# Tuning a minibinder against a DUF4058 protein

Our target is a DUF4058 domain-containing protein from Cyanobacteriota.

Target sequence: MYNPFPGMNPYLEQPGLWPQVHNRLMVAIADEITPQVAPKYRVSIEERIYTTTEVMPFMGIADVSVTHRREAEPVVQRATTQVAVPRRVKVPLPVEVTERFLEVRLVQTNEVACVIEVLSPSNKRSGEGREAYETKRRKILGSATNLVEIDLLRGGTAMTLMDPAQKPYSILVSASIERPDAELYEFDLRTAMPTFPVPLQPQELIPTVNLQKVFNDVYDRARFDLVIDYEQPVQPQLLLYGIDDVSG

Starting binder: MSEKRKLKFLKILARQIRFDVEKYLENPGEITEEEYEEVRYSIHVIIVYLKEVINEIEDEAIKEELKELLKESKELLKELDEANEKKKR

Here is the predicted structure of the unmutated complex.
Amino acid sequence: MYNPFPGMNPYLEQPGLWPQVHNRLMVAIADEITPQVAPKYRVSIEERIYTTTEVMPFMGIADVSVTHRREAEPVVQRATTQVAVPRRVKVPLPVEVTERFLEVRLVQTNEVACVIEVLSPSNKRSGEGREAYETKRRKILGSATNLVEIDLLRGGTAMTLMDPAQKPYSILVSASIERPDAELYEFDLRTAMPTFPVPLQPQELIPTVNLQKVFNDVYDRARFDLVIDYEQPVQPQLLLYGIDDVSG
Amino acid sequence: MSEKRKLKFLKILARQIRFDVEKYLENPGEITEEEYEEVRYSIHVIIVYLKEVINEIEDEAIKEELKELLKESKELLKELDEANEKKKR
């Protein structure tokens, strides 16, 4: 069953679904780019791992299983050296989070021409996930590497721009040679998500990604129609743009 | 988009607006004037969408369902405005 939205589907932003949407979208984007750039370039799916003590439903942390918790019987024999009565408390449990991103690499040199990021919820809220991504973002923006940054999440705080986005969803295309200038494609759920360029070396034919087509193919292949209940409220609340600013 | 897809999309949007209005009606004293205006504006956007799409639809059954959504959306706007007036006394 097809995506009923003409653009982005806000039900896919929910924490129970977004990790799968993100992973499938990364693969589909890579597959869209590869035939346009091979054999000179290849697209690799890379991972960043960071540790957090914050348990967030939309990061998939809730499926961390405690493989063993040994319960030993306390010494119940009463003696004058009895241990004091303690208060039970919880300690923060560290969890590793894996985030995926794409690199478009020149085959001959293995040099990274462009990084493609699809933002996760942890990138957009204060904490270790945002700090990790902002550190990477600053390094890319200060380098010769191009950046494509895709934000399909209405929740949280947008990444910093000198000219903030005015719509809930966006694609930043930052070719290093053009910095500090960049291109921002911004949209809401009422319009098709744009086709965007993936900048490589100057004066080359530039590959493009039809994001709406890629997104709809992911929706169909994953059968998200079987897990979304369109009779339920969407979160965050759906407000239609036309007057209000997008806060970032 | 096909006419069936447009109908499903607009049904989803109208349902979301109904949830927002019902939330307001349950706790009108907890909603700011700004929040009321945001919901009210969203209902207006949907009403405009419905009028435009109704003029474009050829399938009479789909057109009739959209007319029912339009009627419901106008009723929600009225309910929202009446609840806001009661809040002011």
């Amino acid at each position: 069953m097809y995506n009923p939205f003409p653009g982005m589907n806000p039900y896919l932003e929910q924490p129970g679904l977004w990790p799968q949407v993100h992973n499938r979208l990364m693969v589909a984007i890579a597959d869209e780019i590869t035939p346009q750039v091979a054999p000179k370039y290849r697209v690799s799916i890379e991972e960043r791992i960071y540790t957090t003590t914050e348990v967030m439903p939309f990061m998939g942390i809730a499926d961390v299983s405690v493989t063993h918790r040994r319960e030993a019987e306390p010494v119940v024999q009463r003696a004058t050296t009895q241990v004091a009565v303690p208060r039970r408390v919880k300690v923060p449990l560290p969890v590793e989070v894996t985030e995926r991103f794409l690199e478009v690499r020149l085959v001959q040199t293995n040099e990274v021409a462009c990084v493609i990021e699809v933002l996760s919820p942890s990138n957009k809220r204060s904490g270790e996930g945002r700090e990790a991504y902002e550190t990477k973002r600053r390094k890319i923006l200060g380098s010769a590497t191009n950046l494509v940054e895709i934000d399909l999440l209405r929740g949280g705080t947008a990444m910093t721009l000198m000219d903030p986005a005015q719509k809930p969803y966006s694609i930043l295309v930052s070719a290093s040679i053009e910095r500090p200038d960049a291109e921002l494609y911004e949209f809401d759920l009422r319009t098709a998500m744009p086709t965007f360029p993936v900048p490589l070396q100057p004066q080359e034919l530039i590959p493009t990604v039809n994001l709406q087509k890629v997104f709809n193919d992911v929706y169909d292949r994953a059968r998200f129609d079987l897990v979304i209940d369109y009779e339920q409220p969407v979160q965050p609340q759906l407000l239609l743009y036309g007057i209000d600013d997008v806060s970032g | 988009m096909s006419e069936k897809r447009k109908l499903k999309f607009l049904k989803i949007l109208a349902r979301q607006i109904r949830f927002d209005v019902e939330k307001y009606l349950e706790n009108p004293g907890e909603i700011t004037e700004e929040e009321y205006e945001e919901v009210r504006y969203s209902i207006h956007v949907i009403i405009v969408y419905l009028k435009e799409v109704i003029n474009e639809i050829e399938d009479e059954a789909i057109k009739e369902e959209l007319k029912e959504l339009l009627k419901e959306s106008k009723e929600l706007l009225k309910e929202l405005d009446e609840a806001n007036e009661k809040k002011k006394r």

Every structure and outcome here comes from computation, not from measurement.

## 1. I12A and I46V

Should we adopt I12A and I46V, the predicted grip on the target becomes far weaker. The model cannot place this variant reliably. Binder Ile12, on helix 1, normally nestles among the target's Pro4, Phe5, Tyr11 and Tyr230, while Ile46, on helix 2, meets target Leu240. Both mutations remove carbon from nonpolar contacts, so either could be responsible. We keep the starting design.

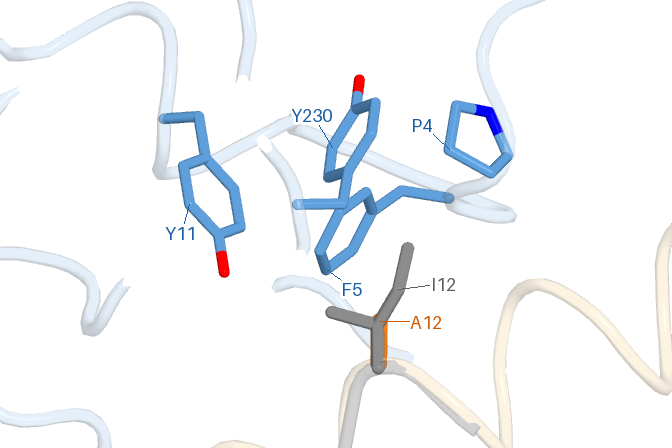
I12A (old side chain gray, new orange), overlaid on the earlier pose beside target Pro4, Phe5, Tyr11 and Tyr230 (blue). Throughout, dashed lines are the polar contacts of just the one model drawn; the text follows the consensus of the predictions, so the two can differ.

## 2. K4I and Q16V

Following K4I and Q16V, the binder is predicted to bind about as strongly as before. Binder position 4 hardly reaches the target. Gln16, on helix 1, hydrogen-bonds to target Tyr11 and the backbone of Gln232 and Val234. Valine gives up those bonds but keeps nonpolar contacts, and new contacts elsewhere, including one from binder Asp20 to the target's Leu238 backbone, may compensate. Neither mutation stays.

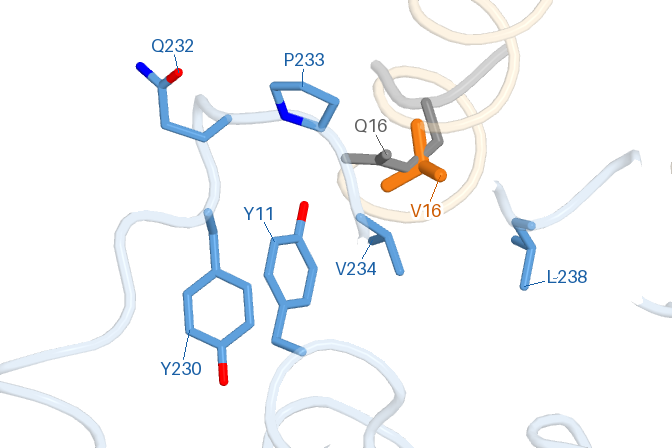
Q16V with target Tyr11, Gln232, Val234 and Leu238.

## 3. R15Y and Q16R

Versus the best design so far, R15Y with Q16R is predicted to bind far worse. No dependable complex emerges. Binder Arg15 had bonded to the target's Tyr230 backbone, and its neighbor now puts a long, charged side chain where glutamine fitted. I suspect crowding, but cannot separate the two mutations. We drop both.

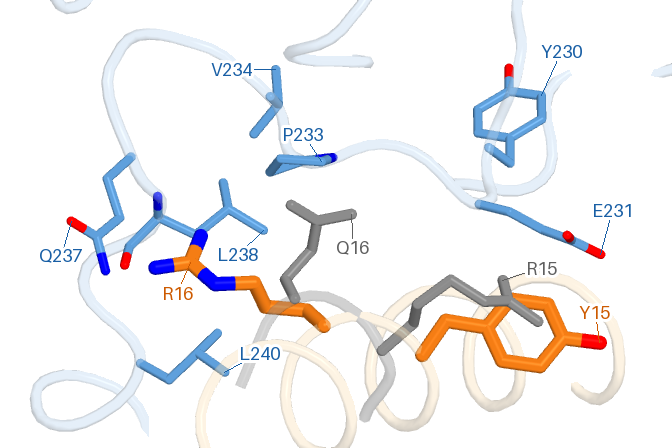
R15Y and Q16R near target Tyr230, Glu231, Pro233 and Val234.

## 4. Q16N and Y41H

The way I see it, Q16N with Y41H is a gain for predicted binding. Binder Asn16, one carbon shorter than glutamine, loses the bond to target Gln232 but keeps those to Tyr11 and the Val234 backbone. On helix 2, His41 touches target Tyr241, where tyrosine touched Ile243. The shorter amide may fit more comfortably, though either mutation could explain the gain. Both carry forward.

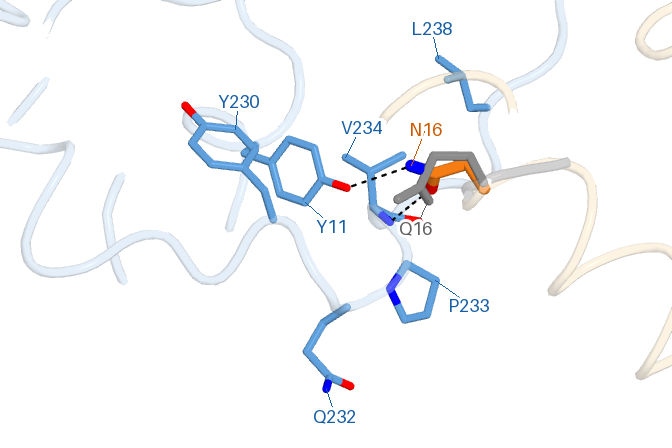
Q16N among target Tyr11, Gln232, Pro233, Val234 and Leu238.

## 5. R5V, F9G, L13I and V45L

Introduced into this binder, R5V, F9G, L13I and V45L are a large predicted setback. On helix 1, Val5 cannot make arginine's bonds to the target's Asn3 and Phe5 backbone. Gly9 removes the ring that covered target Phe5, Pro6 and Leu189, and may loosen the helix too. Binder Ile13 gains nonpolar contact and Leu45 still meets target Leu240, but Ser42 loses its bond to that leucine's backbone. We keep none of them.

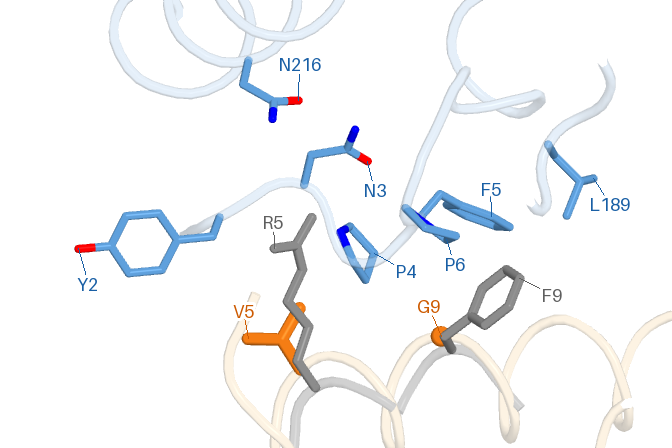
R5V and F9G beside target Asn3, Pro4, Phe5, Pro6 and Leu189.

## 6. I12L and N16W

I12L with N16W against the best design so far: a large predicted advantage to the existing design. The variant's placement is uncertain. Binder positions 12 and 16 both contact target Tyr11. Leucine moves a branch point, while tryptophan replaces a small amide with a double ring, so poor fit is plausible at either position. Both are discarded.

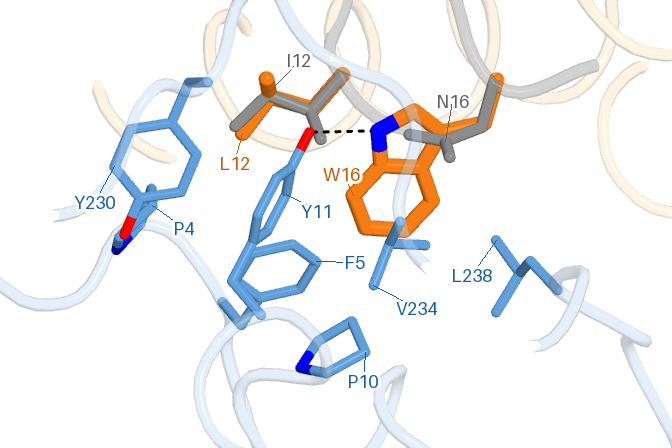
I12L and N16W near target Phe5, Tyr11, Tyr230 and Val234.

## 7. E3D and F19Y

Should we adopt E3D and F19Y, the target is expected to be held about equally tightly. Binder position 3 makes no lasting contact either way. On helix 1, Tyr19 loses phenylalanine's contact with target Gln232 but still rests on Pro233, and its hydroxyl finds no partner. We pass on both.

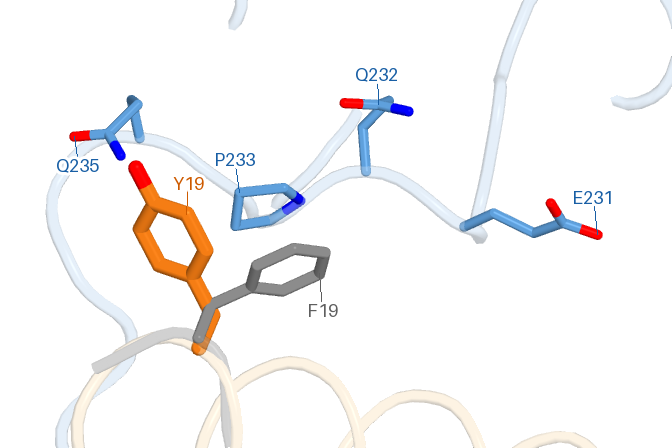
F19Y beside target Gln232 and Pro233.

## 8. R15I and E38D

Following R15I and E38D, the binder is predicted to bind more strongly. Binder Ile15 still touches target Glu231, but gives up arginine's salt bridge to it and the bond to Tyr230's backbone. On helix 2, Asp38 meets target Leu239 as glutamate did, and binder Asn16 picks up target Pro233. These contacts do not readily explain the gain, but the salt bridge appears dispensable. Both mutations carry forward.

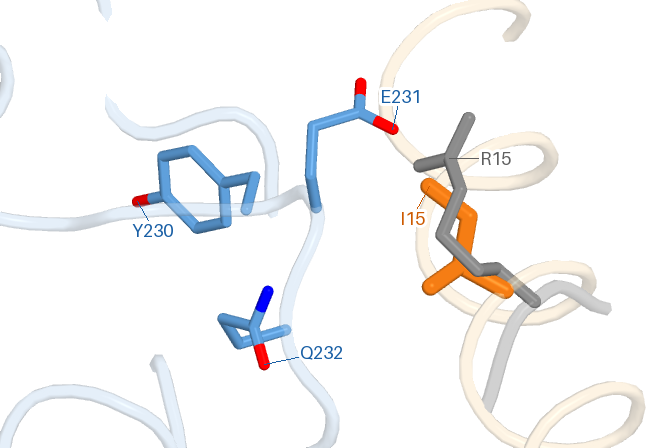
R15I with target Tyr230, Glu231 and Gln232.

## 9. F9Y, K11R, D20S and S42T

Versus the best design so far, the combination of F9Y, K11R, D20S and S42T is predicted to bind better. On helix 1, Tyr9 preserves the ring's contacts, Arg11 stays clear of the target, and Ser20 keeps the hydrogen bond to target Gln237. On helix 2, Thr42 retains serine's bond to the target's Leu240 backbone while adding contact with Leu239 and Leu240. Binder Asp38 also gains target Tyr241. Threonine's extra methyl is an appealing explanation, but it is not tested alone. All four carry forward.

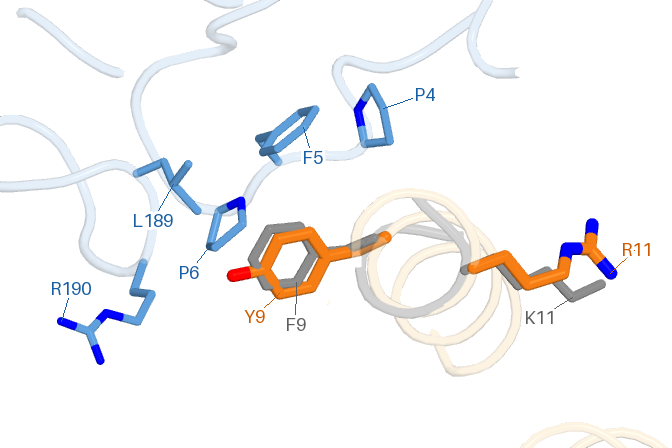
F9Y and K11R, with target Phe5, Pro6, Leu189 and Arg190.

## 10. K23R and D38L

The way I see it, K23R with D38L is a non-event for predicted binding. Binder position 23 only grazes target Gln237 with either residue. Leu38 meets target Leu239 and Tyr241 just as aspartate does, suggesting that this spot has little preference for a greasy side chain. We keep neither.

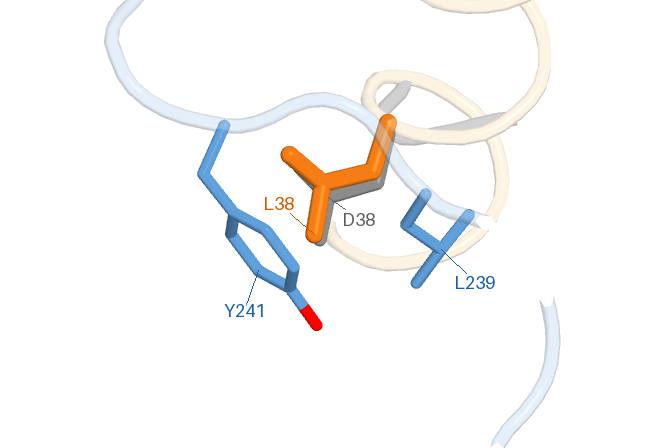
D38L against target Leu239 and Tyr241.

## 11. R5M and K23E

Introduced into this binder, R5M and K23E are neutral for predicted binding. Binder Met5 loses arginine's backbone bonds but lies along target Tyr2 and Pro4, perhaps a fair exchange. Binder position 23 remains marginal with its charge reversed. Again, nothing carries forward.

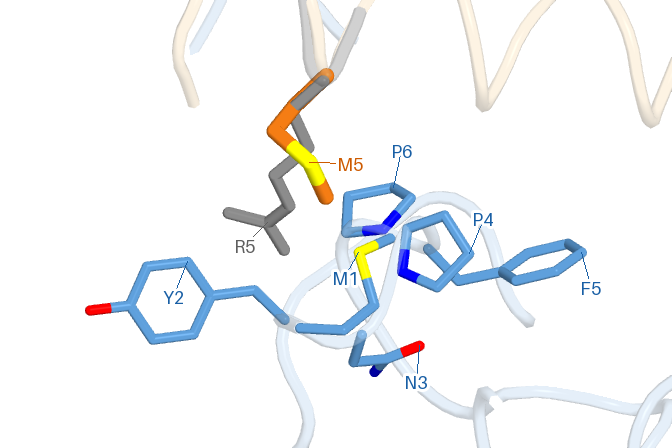
R5M near target Tyr2, Asn3, Pro4 and Phe5.

## 12. Y9K, N16L, T42V and V48T

Y9K, N16L, T42V and V48T against the best design so far: the prediction heavily favors the existing design. The model finds no trustworthy arrangement. Binder Lys9 brings charge to a nonpolar patch, while Leu16 and Val42 lack the groups that bonded to target Tyr11, Val234 and Leu240. Binder Val48 had only brushed target Val246. With several plausible causes, we assign no blame and drop all four.

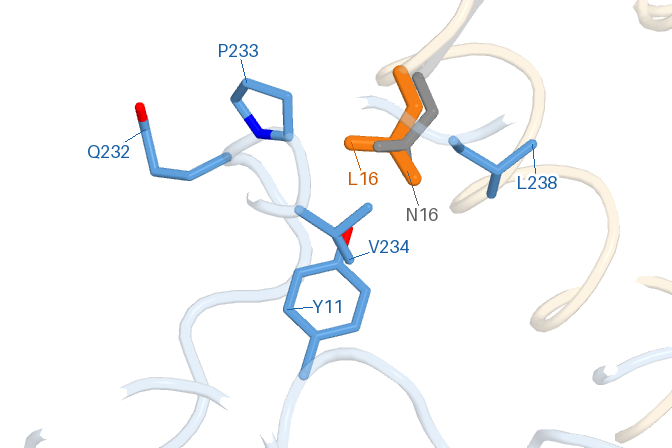
N16L, overlaid on the earlier pose, with target Tyr11, Pro233, Val234 and Leu238.

## 13. K8W, I12F, S20G and T42L

Should we adopt K8W, I12F, S20G and T42L, the target is predicted to be held far more weakly. Binder Trp8 and Phe12 reach more target residues than their predecessors, but the binder shifts, and its Tyr9 leaves target Phe5 and Pro6. Binder Gly20 and Leu42 also forfeit the bonds to target Gln237 and Leu240. The added bulk may displace contacts that matter more. The set is discarded.

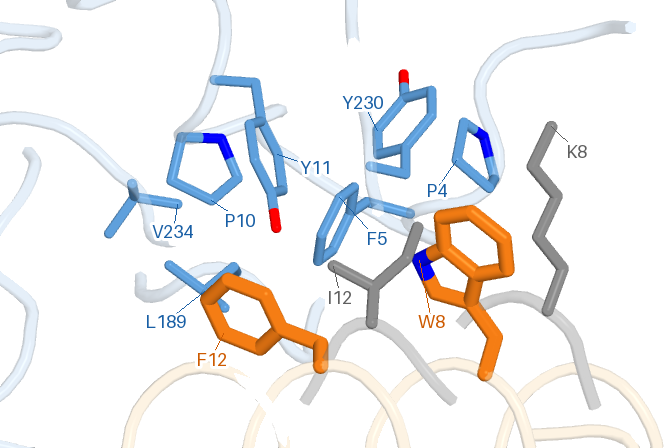
K8W and I12F among target Pro4, Phe5, Tyr11, Leu189 and Tyr230.

## 14. R5Y and N16A

Following R5Y and N16A, the binder is predicted to bind far more weakly. Binder Tyr5 still bonds to the target's backbone around Asn3. Ala16, however, retains only target Leu238, losing Tyr11, Pro233 and Val234. Since valine was tolerated here earlier, alanine may simply fill too little space, although Tyr5 could contribute to the loss. Neither stays.

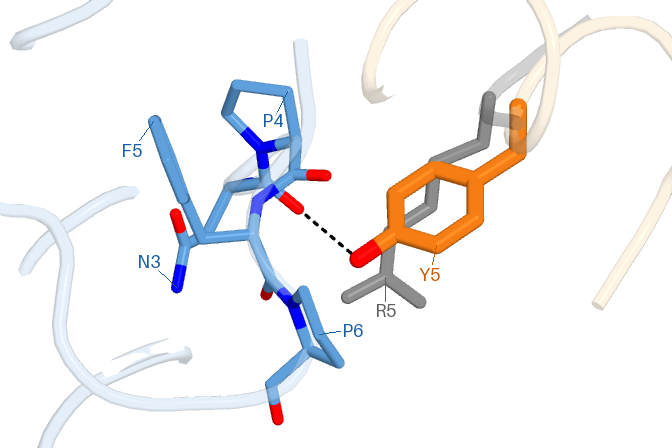
R5Y beside target Asn3, Pro4, Phe5 and Pro6.

## 15. L13K and I15F

Versus the best design so far, L13K with I15F is expected to bind far worse. The model cannot settle on a placement. Binder Leu13 sits at the edge of target Phe5, Leu189 and Leu238, probably a poor setting for lysine's charge. Phe15 puts a ring where isoleucine met target Glu231. Both variants with a ring there fare badly, though each carries another mutation. We drop the pair.

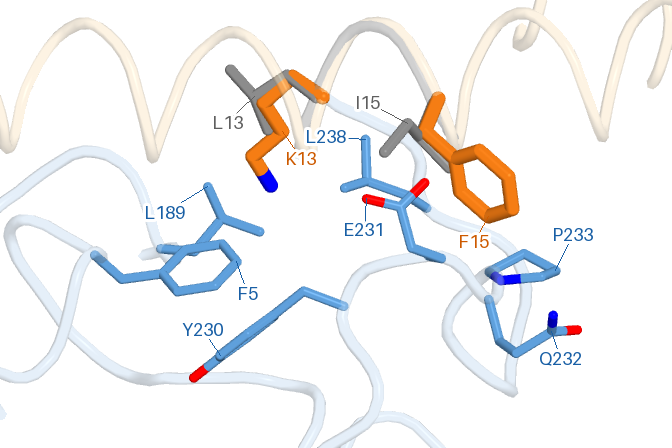
L13K and I15F, overlaid on the earlier pose, near target Phe5, Leu189, Glu231 and Leu238.

## 16. F19H and S20N

The way I see it, F19H with S20N leaves predicted binding about unchanged. Binder His19 rests on target Pro233, as the other rings do. Asn20 keeps the bond to target Gln237 and adds one to Leu238's backbone, without evident benefit. Neither is kept.

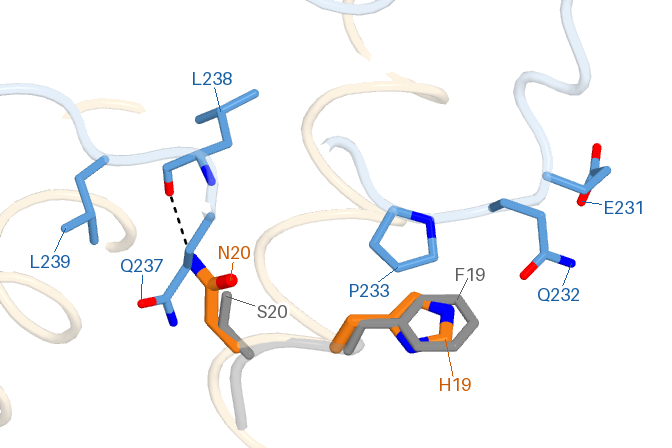
F19H and S20N with target Pro233, Gln237 and Leu238.

## What this target wants

The best design overall comes from trial 9 and carries F9Y, K11R, R15I, Q16N, D20S, E38D, Y41H and S42T. It is predicted to bind far better than the start, with a confidently modelled interface.

Final binder: MSEKRKLKYLRILAINIRFSVEKYLENPGEITEEEYEDVRHTIHVIIVYLKEVINEIEDEAIKEELKELLKESKELLKELDEANEKKKR

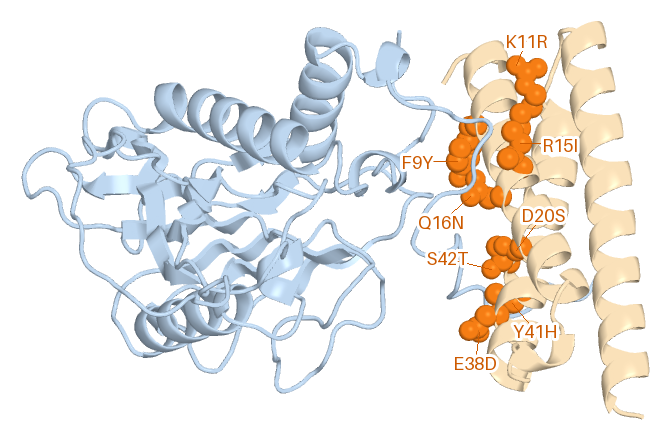
The final complex, with the target pale blue, the binder pale orange and the mutated side chains as orange spheres.

Mutations always come in groups here, so the lessons for single positions are inferences. On binder helix 1, the predictions favor an aromatic ring at 9 and isoleucine at 12, covering the target's patch around Pro4 and Phe5. They favor a modest side chain at 16, best asparagine, bridging target Tyr11 and Val234. Isoleucine suits 15, several rings suit 19, and a small polar residue at 20 reaches target Gln237.

On helix 2, they favor threonine at 42, bonding to the target's Leu240 backbone, with nonpolar residues at 45 and 46 against that leucine. Binder positions 23 and 38 appear permissive.

The predictions argue against variants that remove the ring at 9, replace Ile12, put charge at 13 or a ring at 15, make 16 tiny or bulky, or lose the hydroxyl at 42.